The target was a chemotaxis protein from Eubacteriales, possibly a single domain of it.

Target sequence: MNKDIWDDIGRAVTGAADTVSRKTGELVDVAKLKNQIYSLEREMKRDFEALGKIVYERYTEEGATEKAFESLCEEIARREILIDQYEGEIEEKKKAI

Starting minibinder sequence: PSEEEKEKINKKLKRLLRRMLFTNLDVLKEKHKNLPGIDKVFKELEKFVDRKIGKLKISTYSEVFSAFYDILLEVIKKLFKAM

Predicted starting complex, target first:
């Protein structure tokens, strides 16, 4: 089990260091966007675990509400959409370098 | 949407689904870390999860969450049978 949210963050950071010498302002903006993605991915990981706990508790008959499941799903979807937006912004800023 | 756009969405949503499921495989493995043969059990569960994801064609977040529920429930059932 080696695929977790941290691998995505490492991937996003790698290229910026190699090009930093010419476009310091754009690199700072990219670094800020990557930190925002990292924060969203941490929050999503907590939500993934919370969803799994609900499924586990339903199987063991301890029960969780459908509203809690739906609320976490909505948060995950919202954060994934933001990550997509920020990744697109990163790619556009990389073209400006 | 074109067939190319549908496949792009499908791959993206499957990546999200996989992250959700494998995050929880890690949680379950830690929760049951003292079970004899746990590593072998979880290797089989990981293969099962990847097979289930691979057969999907999904295009909405609702389908992601529905698949997550169904596949994780199957995982939990298989885990309890192995215990």
């Amino acid at each position: 089990m080696n695929k977790d949210i941290w691998d995505d963050i490492g991937r996003a950071v790698t290229g910026a260091a190699d090009t930093v010498s010419r476009k310091t302002g754009e690199l700072v903006d990219v670094a800020k966007l990557k930190n925002q993605i990292y924060s969203l991915e941490r929050e999503m990981k907590r939500d993934f675990e919370a969803l799994g706990k609900i499924v586990y508790e339903r199987y063991t008959e301890e029960g969780a509400t459908e509203k809690a499941f739906e609320s976490l799903c909505e948060e995950i979807a919202r954060r994934e959409i933001l990550i997509d937006q920020y990744e697109g912004e990163i790619e556009e800023k990389k073209k400006a370098i | 949407p074109s067939e190319e756009e549908k496949e792009k969405i499908n791959k993206k949503l499957k990546r999200l689904l996989r992250r959700m499921l494998f995050t929880n495989l890690d949680v379950l493995k830690e929760k049951h870390k003292n079970l004899p043969g746990i590593d072998k059990v979880f290797k089989e569960l990981e293969k099962f999860v990847d097979r289930k994801i691979g057969k999907l064609k999904i295009s909405t977040y609702s389908e992601v969450f529905s698949a997550f529920y169904d596949i994780l429930l199957e995982v939990i059932k298989k885990l309890f049978k192995a215990m």

Every structure here was predicted, and every effect rests on a computed assessment of the interface rather than a measurement.

Step 1, Y61L/S62K, gave a better predicted binder and became the running best. On binder helix 3, Tyr61 had rested against target Ala77, Glu80 and Ile81, whereas Leu61 met Val13 and Ala77. Ser62 had made no lasting contact, but the longer Lys62 reached target Trp6 and Gly10. Engaging this additional stretch of the target may have helped, though neither mutation was tested alone.

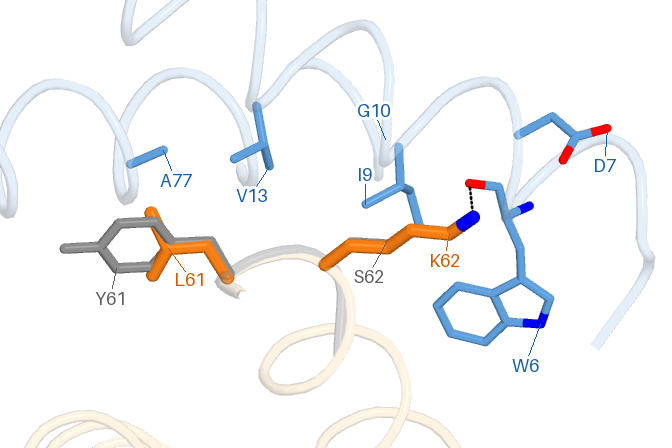
Y61L/S62K near target Trp6, Gly10, Val13 and Ala77, with the old binder laid onto the new pose, old side chains gray, new ones orange and target residues blue. Each close-up shows one of several predicted models, with close polar atoms joined by dashes; the text counts only contacts that most of the models share.

In step 2, R19L/Y69V made a poorer predicted binder. On helix 1, Leu19 only grazed target Phe48, where Arg19 had packed. On helix 3, Tyr69 had touched target Met1, Trp6, Val55, Arg58 and Phe69, hydrogen-bonding to Arg58. Valine kept only the contact with target Phe69, and was probably too short to span this patch.

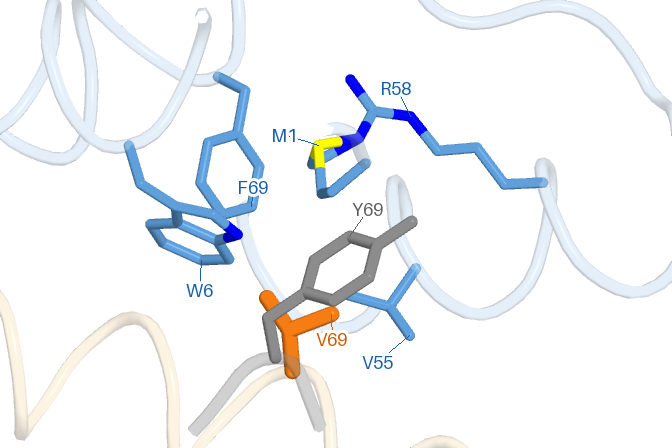
Y69V with target Met1, Trp6, Val55, Arg58 and Phe69.

E63D/S66K produced a better predicted binder in step 3, and both helix 3 mutations were carried forward. Neither acid at position 63 held a target contact. Lys66 lay against target Trp6, as Ser66 had, and binder Tyr69 stopped packing against target Arg58. These contacts did not explain the gain.

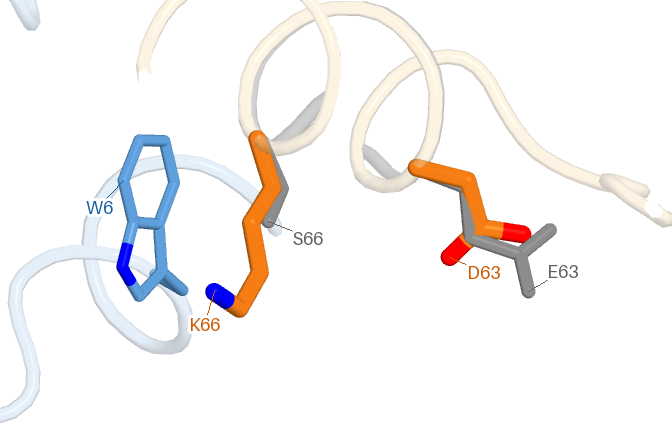
E63D/S66K with target Trp6.

Step 4 introduced L16A/F65L, and the result was a far poorer predicted binder. Leu16 on helix 1 had contacted target Phe48 and Glu80, while Phe65 on helix 3 had sat among target Ile9, Val13, Cys73, Ile76 and Ala77. The variant could not be placed reliably on the target. Shrinking both side chains plausibly removed too much nonpolar packing.

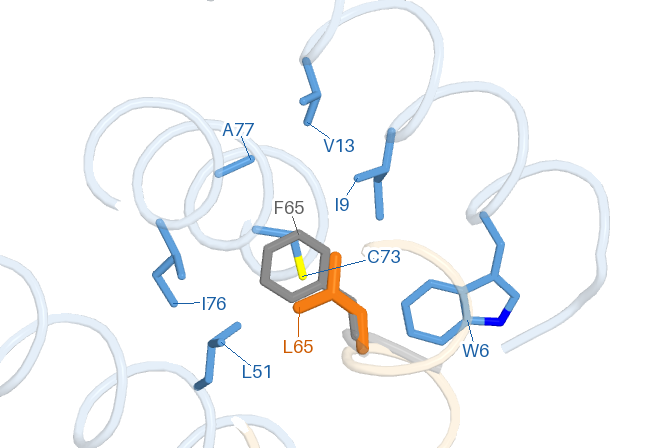
F65L with target Ile9, Val13, Cys73, Ile76 and Ala77.

With M20Y/N24V, step 5 yielded a much poorer predicted binder. Both helix 1 residues had engaged target Phe48, Met20 through packing and Asn24 through a hydrogen bond to its backbone. No trustworthy arrangement of the new complex emerged. A valine side chain cannot make that bond, and a rigid tyrosine may have fitted less readily than flexible methionine.

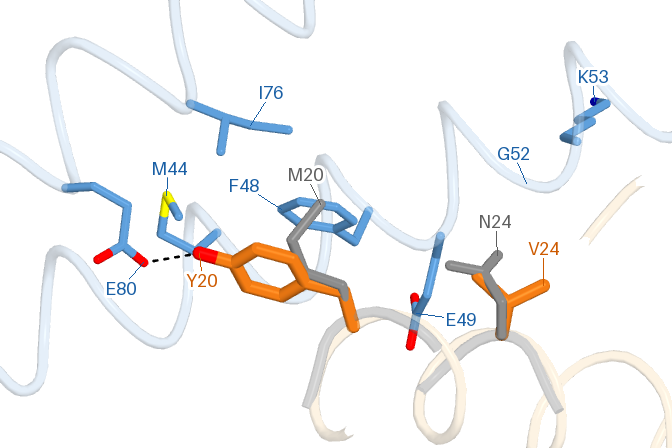
M20Y/N24V with target Met44, Phe48, Glu49 and Gly52.

Step 6, T23I/L61V, was a poorer predicted binder than the running best. Ile23 on helix 1 retained threonine's contacts with target Lys45, Phe48 and Glu49, while the shorter Val61 kept target Val13 but lost Ala77. Binder Leu16 and Arg19 both let go of target Glu80, breaking the arginine's salt bridge. New contacts, from Arg19 to the target Glu41 backbone and from binder Phe65 to target Leu51, apparently did not compensate.

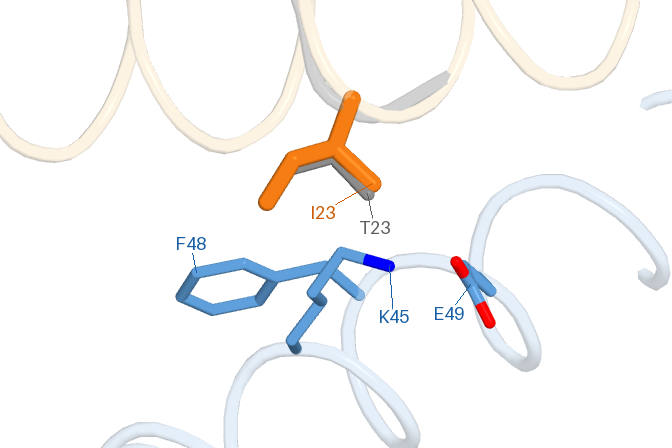
T23I with target Lys45, Phe48 and Glu49.

F68I/L72N, in step 7, left a far poorer predicted binder. On helix 3, Phe68 had covered target Leu51 and Gly52, and Leu72 had covered Gly52 and Val55. The variant's placement was too uncertain to assign contacts. Glycine leaves room on a helix surface for large nonpolar partners, a role that the smaller isoleucine and polar asparagine may have filled badly.

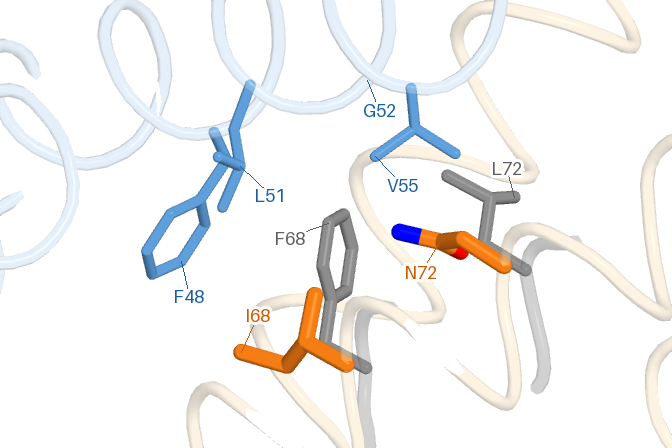
F68I/L72N with target Phe48, Leu51, Gly52 and Val55.

Step 8 paired T23N/K66L and gave a much poorer predicted binder. Asn23 formed a hydrogen bond to target Lys45 but gave up threonine's packing against Phe48 and Glu49. Leu66 still touched target Trp6, as lysine had. The lost packing at binder position 23 was a possible cause, as was removal of the charge at 66.

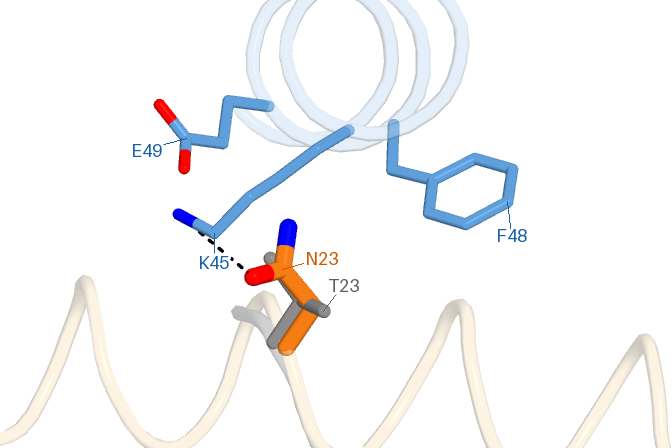
T23N with target Lys45, Phe48 and Glu49.

After F65N/F80W in step 9, the design was a far poorer predicted binder. No dependable binding position was found. Asparagine put a polar amide where Phe65 had filled a nonpolar target pocket, a likely penalty. Farther along helix 3, tryptophan added bulk where Phe80 had met target Tyr56 and Tyr59, and could also have contributed.

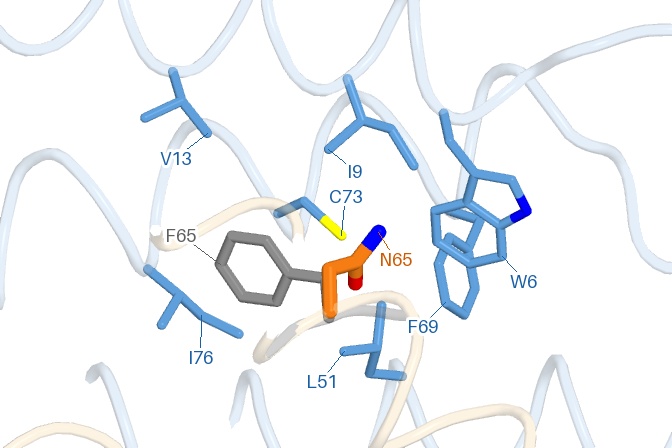
F65N, with the variant laid onto the earlier design's pose, near target Ile9, Val13, Cys73 and Ile76.

Step 10, T23D/F65V, also came out as a far poorer predicted binder. Asp23 exchanged threonine's packing for a salt bridge with target Lys45. Val65 kept target Ile9 and Cys73 and picked up Trp6 and Phe69, but lost Val13, Ile76 and Ala77. The new charge pair seemed unable to offset the altered packing at the two sites.

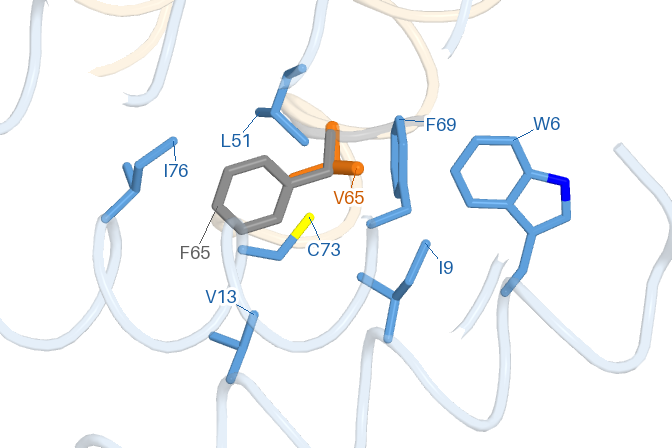
F65V with target Trp6, Ile9, Val13, Phe69, Cys73 and Ile76.

In step 11, K12I/F68V made the design a much poorer predicted binder. Lys12 on helix 1 had formed a salt bridge with target Asp84, and Phe68 had lain over target Leu51 and Gly52. Neither replacement held a steady contact, so either loss could have mattered. Binder Leu16, Lys62 and Phe65 also lost target Glu80, Gly10 and Val13, respectively, although Phe65 gained Trp6.

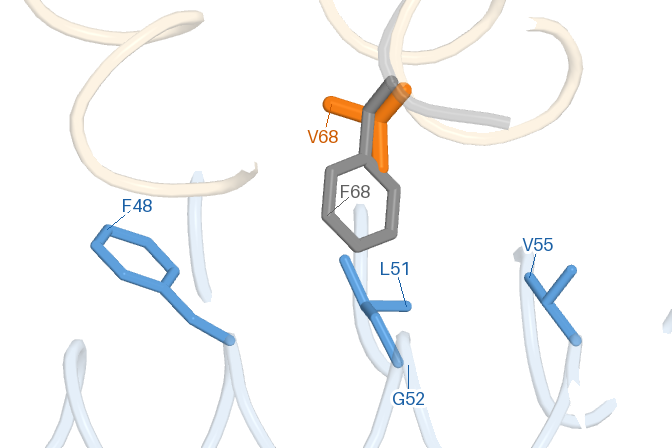
F68V with target Phe48, Leu51, Gly52 and Val55.

Step 12 brought K55E/F80L, a better predicted binder that became the running best. Position 55 on helix 2 had no stable target contact with either charge. Leu80 kept target Tyr59 but lost the phenylalanine's contact with Tyr56. Binder Lys31 and His32 also lost their hold on target Tyr56, and binder Lys62 lost a salt bridge to target Asp7. The contacts offered no clear reason for the improvement.

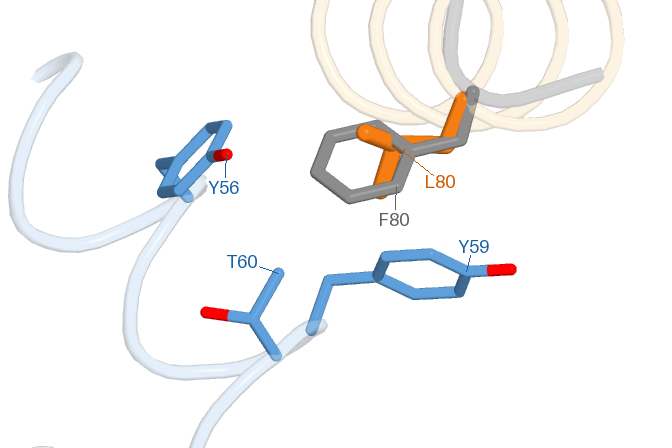
F80L with target Tyr56, Tyr59 and Thr60.

F65V/Y69H gave a far poorer predicted binder in step 13. Val65 touched only target Phe69 and Cys73, leaving most of the phenylalanine's pocket. His69 kept target Val55 but lost Trp6, Phe69 and Met1, including a hydrogen bond to the Met1 backbone. Other contacts shifted too, with binder Leu61 moving from target Val13 to Trp6, which suggested that the smaller side chains let the binder settle differently.

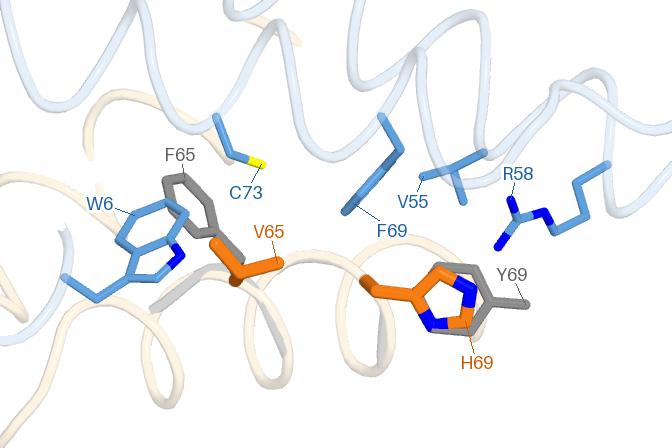
F65V/Y69H, with the old binder laid onto the new pose, near target Trp6, Val55, Phe69 and Cys73.

Step 14, K31Y/L61Y, resulted in a poorer predicted binder. Lys31 on helix 1 had only brushed target Tyr56, and Tyr31 found no regular partner. Tyr61 added target Glu80 and Ile81 to leucine's contacts, but binder Leu16 lost target Glu80 and binder Phe65 lost target Ile9. The larger ring may have gained its contacts at its neighbours' expense.

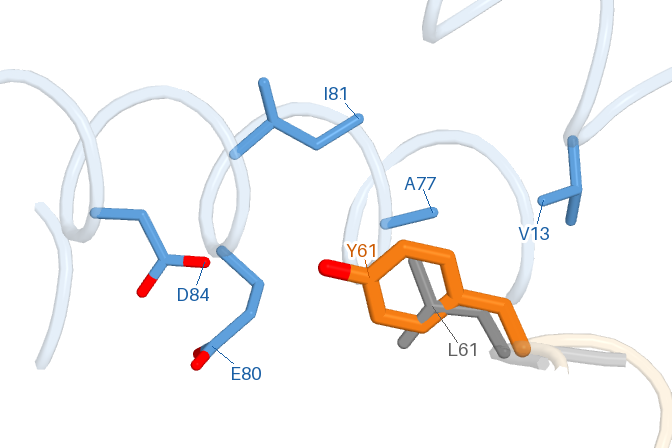
L61Y with target Val13, Ala77, Glu80 and Ile81.

In step 15, K62S/L80F restored two starting residues and produced a much poorer predicted binder. Ser62 lost the lysine's contacts with target Trp6 and Gly10, while Phe80 regained target Tyr56 and binder Leu73 gained target Val55. Together with step 1, this suggested that the reach of Lys62 was useful, although its effect was not isolated.

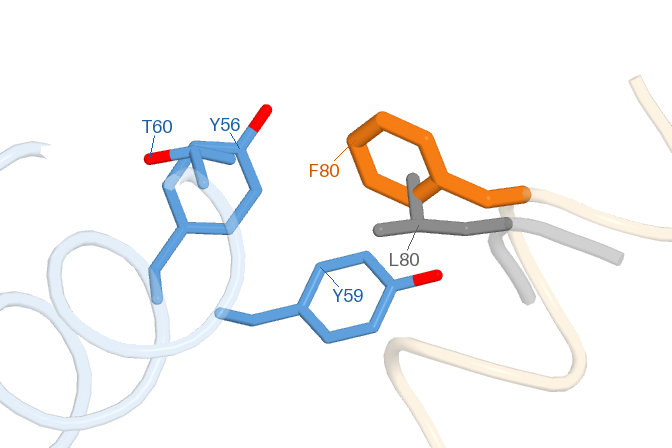
L80F with target Tyr56, Tyr59 and Thr60.

The step 16 variant, F68E/I76M, was a far poorer predicted binder. It could not be positioned with confidence. Glutamate put a charge where Phe68 had faced target Leu51 and Gly52, which would probably be costly to bury. Methionine may also have disturbed the fit that binder Ile76, on helix 3, had made with target Val55, Tyr56 and Tyr59.

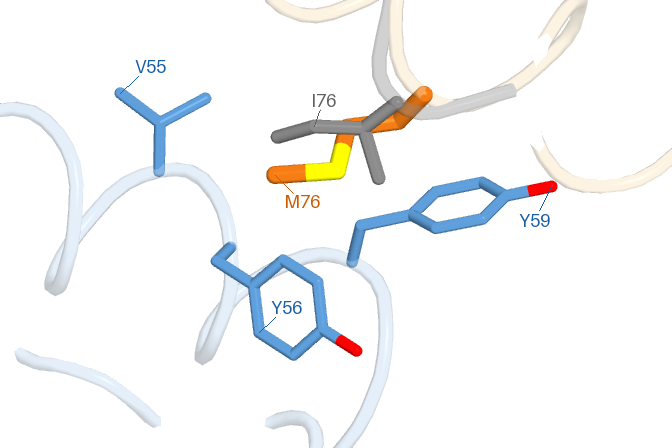
I76M, with the variant laid onto the earlier design's pose, near target Val55, Tyr56 and Tyr59.

K66S/L72F led to a much poorer predicted binder in step 17. Both positions kept their target partners, Trp6 for Ser66 and Gly52 and Val55 for Phe72. However, binder Tyr69 lost target Trp6 and its hydrogen bond to Met1, and binder Phe65 traded target Val13 for Trp6. The bulkier Phe72 may have nudged helix 3, and undoing the step 3 lysine may have added to the cost.

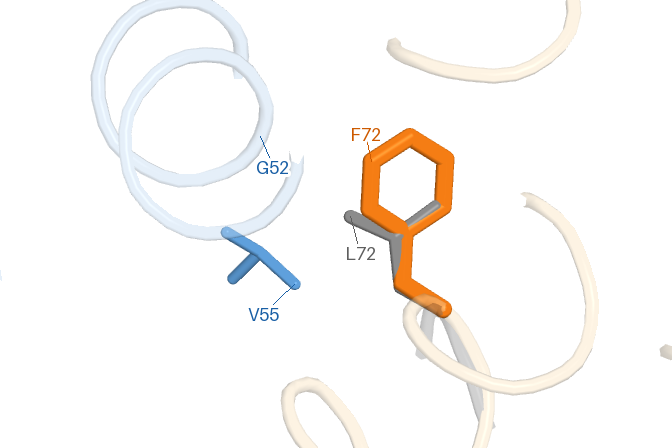
L72F with target Gly52 and Val55.

Step 18, N24L/L73Y, gave a poorer predicted binder. Leu24 lay against target Phe48 and Gly52 but could not reproduce asparagine's hydrogen bond to the Phe48 backbone. On helix 3, Tyr73 added target Val55 to leucine's contact with Tyr59, while binder Phe65 lost target Ile9. The added packing was perhaps worth less than the interactions given up.

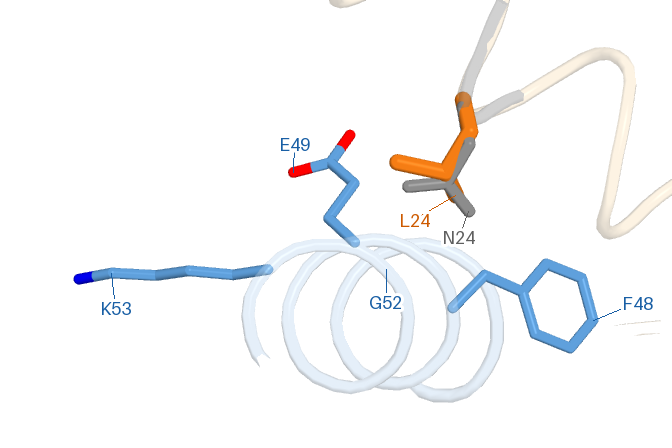
N24L with target Phe48, Glu49, Gly52 and Lys53.

The overall best was the step 12 design, carrying K55E/Y61L/S62K/E63D/S66K/F80L. It was a far better predicted binder than the start, with a confidently modelled interface.

Final sequence: PSEEEKEKINKKLKRLLRRMLFTNLDVLKEKHKNLPGIDKVFKELEKFVDRKIGELKISTLKDVFKAFYDILLEVIKKLLKAM

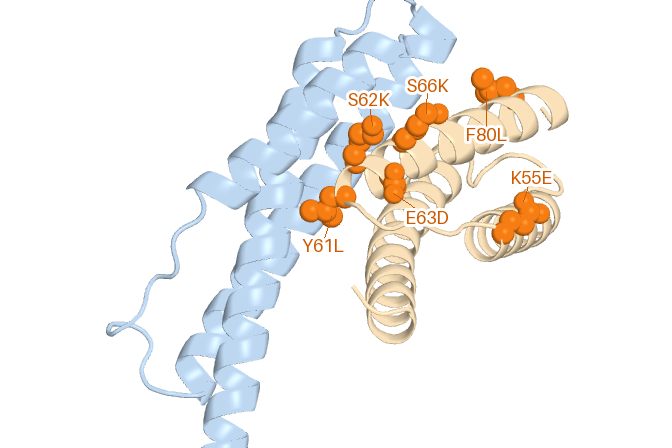
The whole final complex, with the target pale blue, the binder pale orange and side chains that differ from the start as orange spheres.

Because mutations came in pairs, preferences at single positions remained inferences. The predictions favored a largely nonpolar face on binder helix 3: Phe65 in the pocket formed by target Ile9, Val13, Cys73, Ile76 and Ala77, Phe68 and Leu72 over target Gly52, and Tyr69 reaching target Met1, Trp6 and Val55. Around this core they favored medium-sized aliphatic side chains at binder positions 61, 76 and 80, and lysines at 62 and 66 beside target Trp6.

On helix 1, the favored designs kept Leu16, Met20 and Thr23 against target Phe48, Asn24 bonded to its backbone, and Lys12 and Arg19 available to pair with target Asp84 and Glu80. The predictions argued against smaller or polar residues at binder positions 65 and 68, shorter ones at 69, asparagine or aspartate at 23, and either a polar amide or a bulky ring at 72.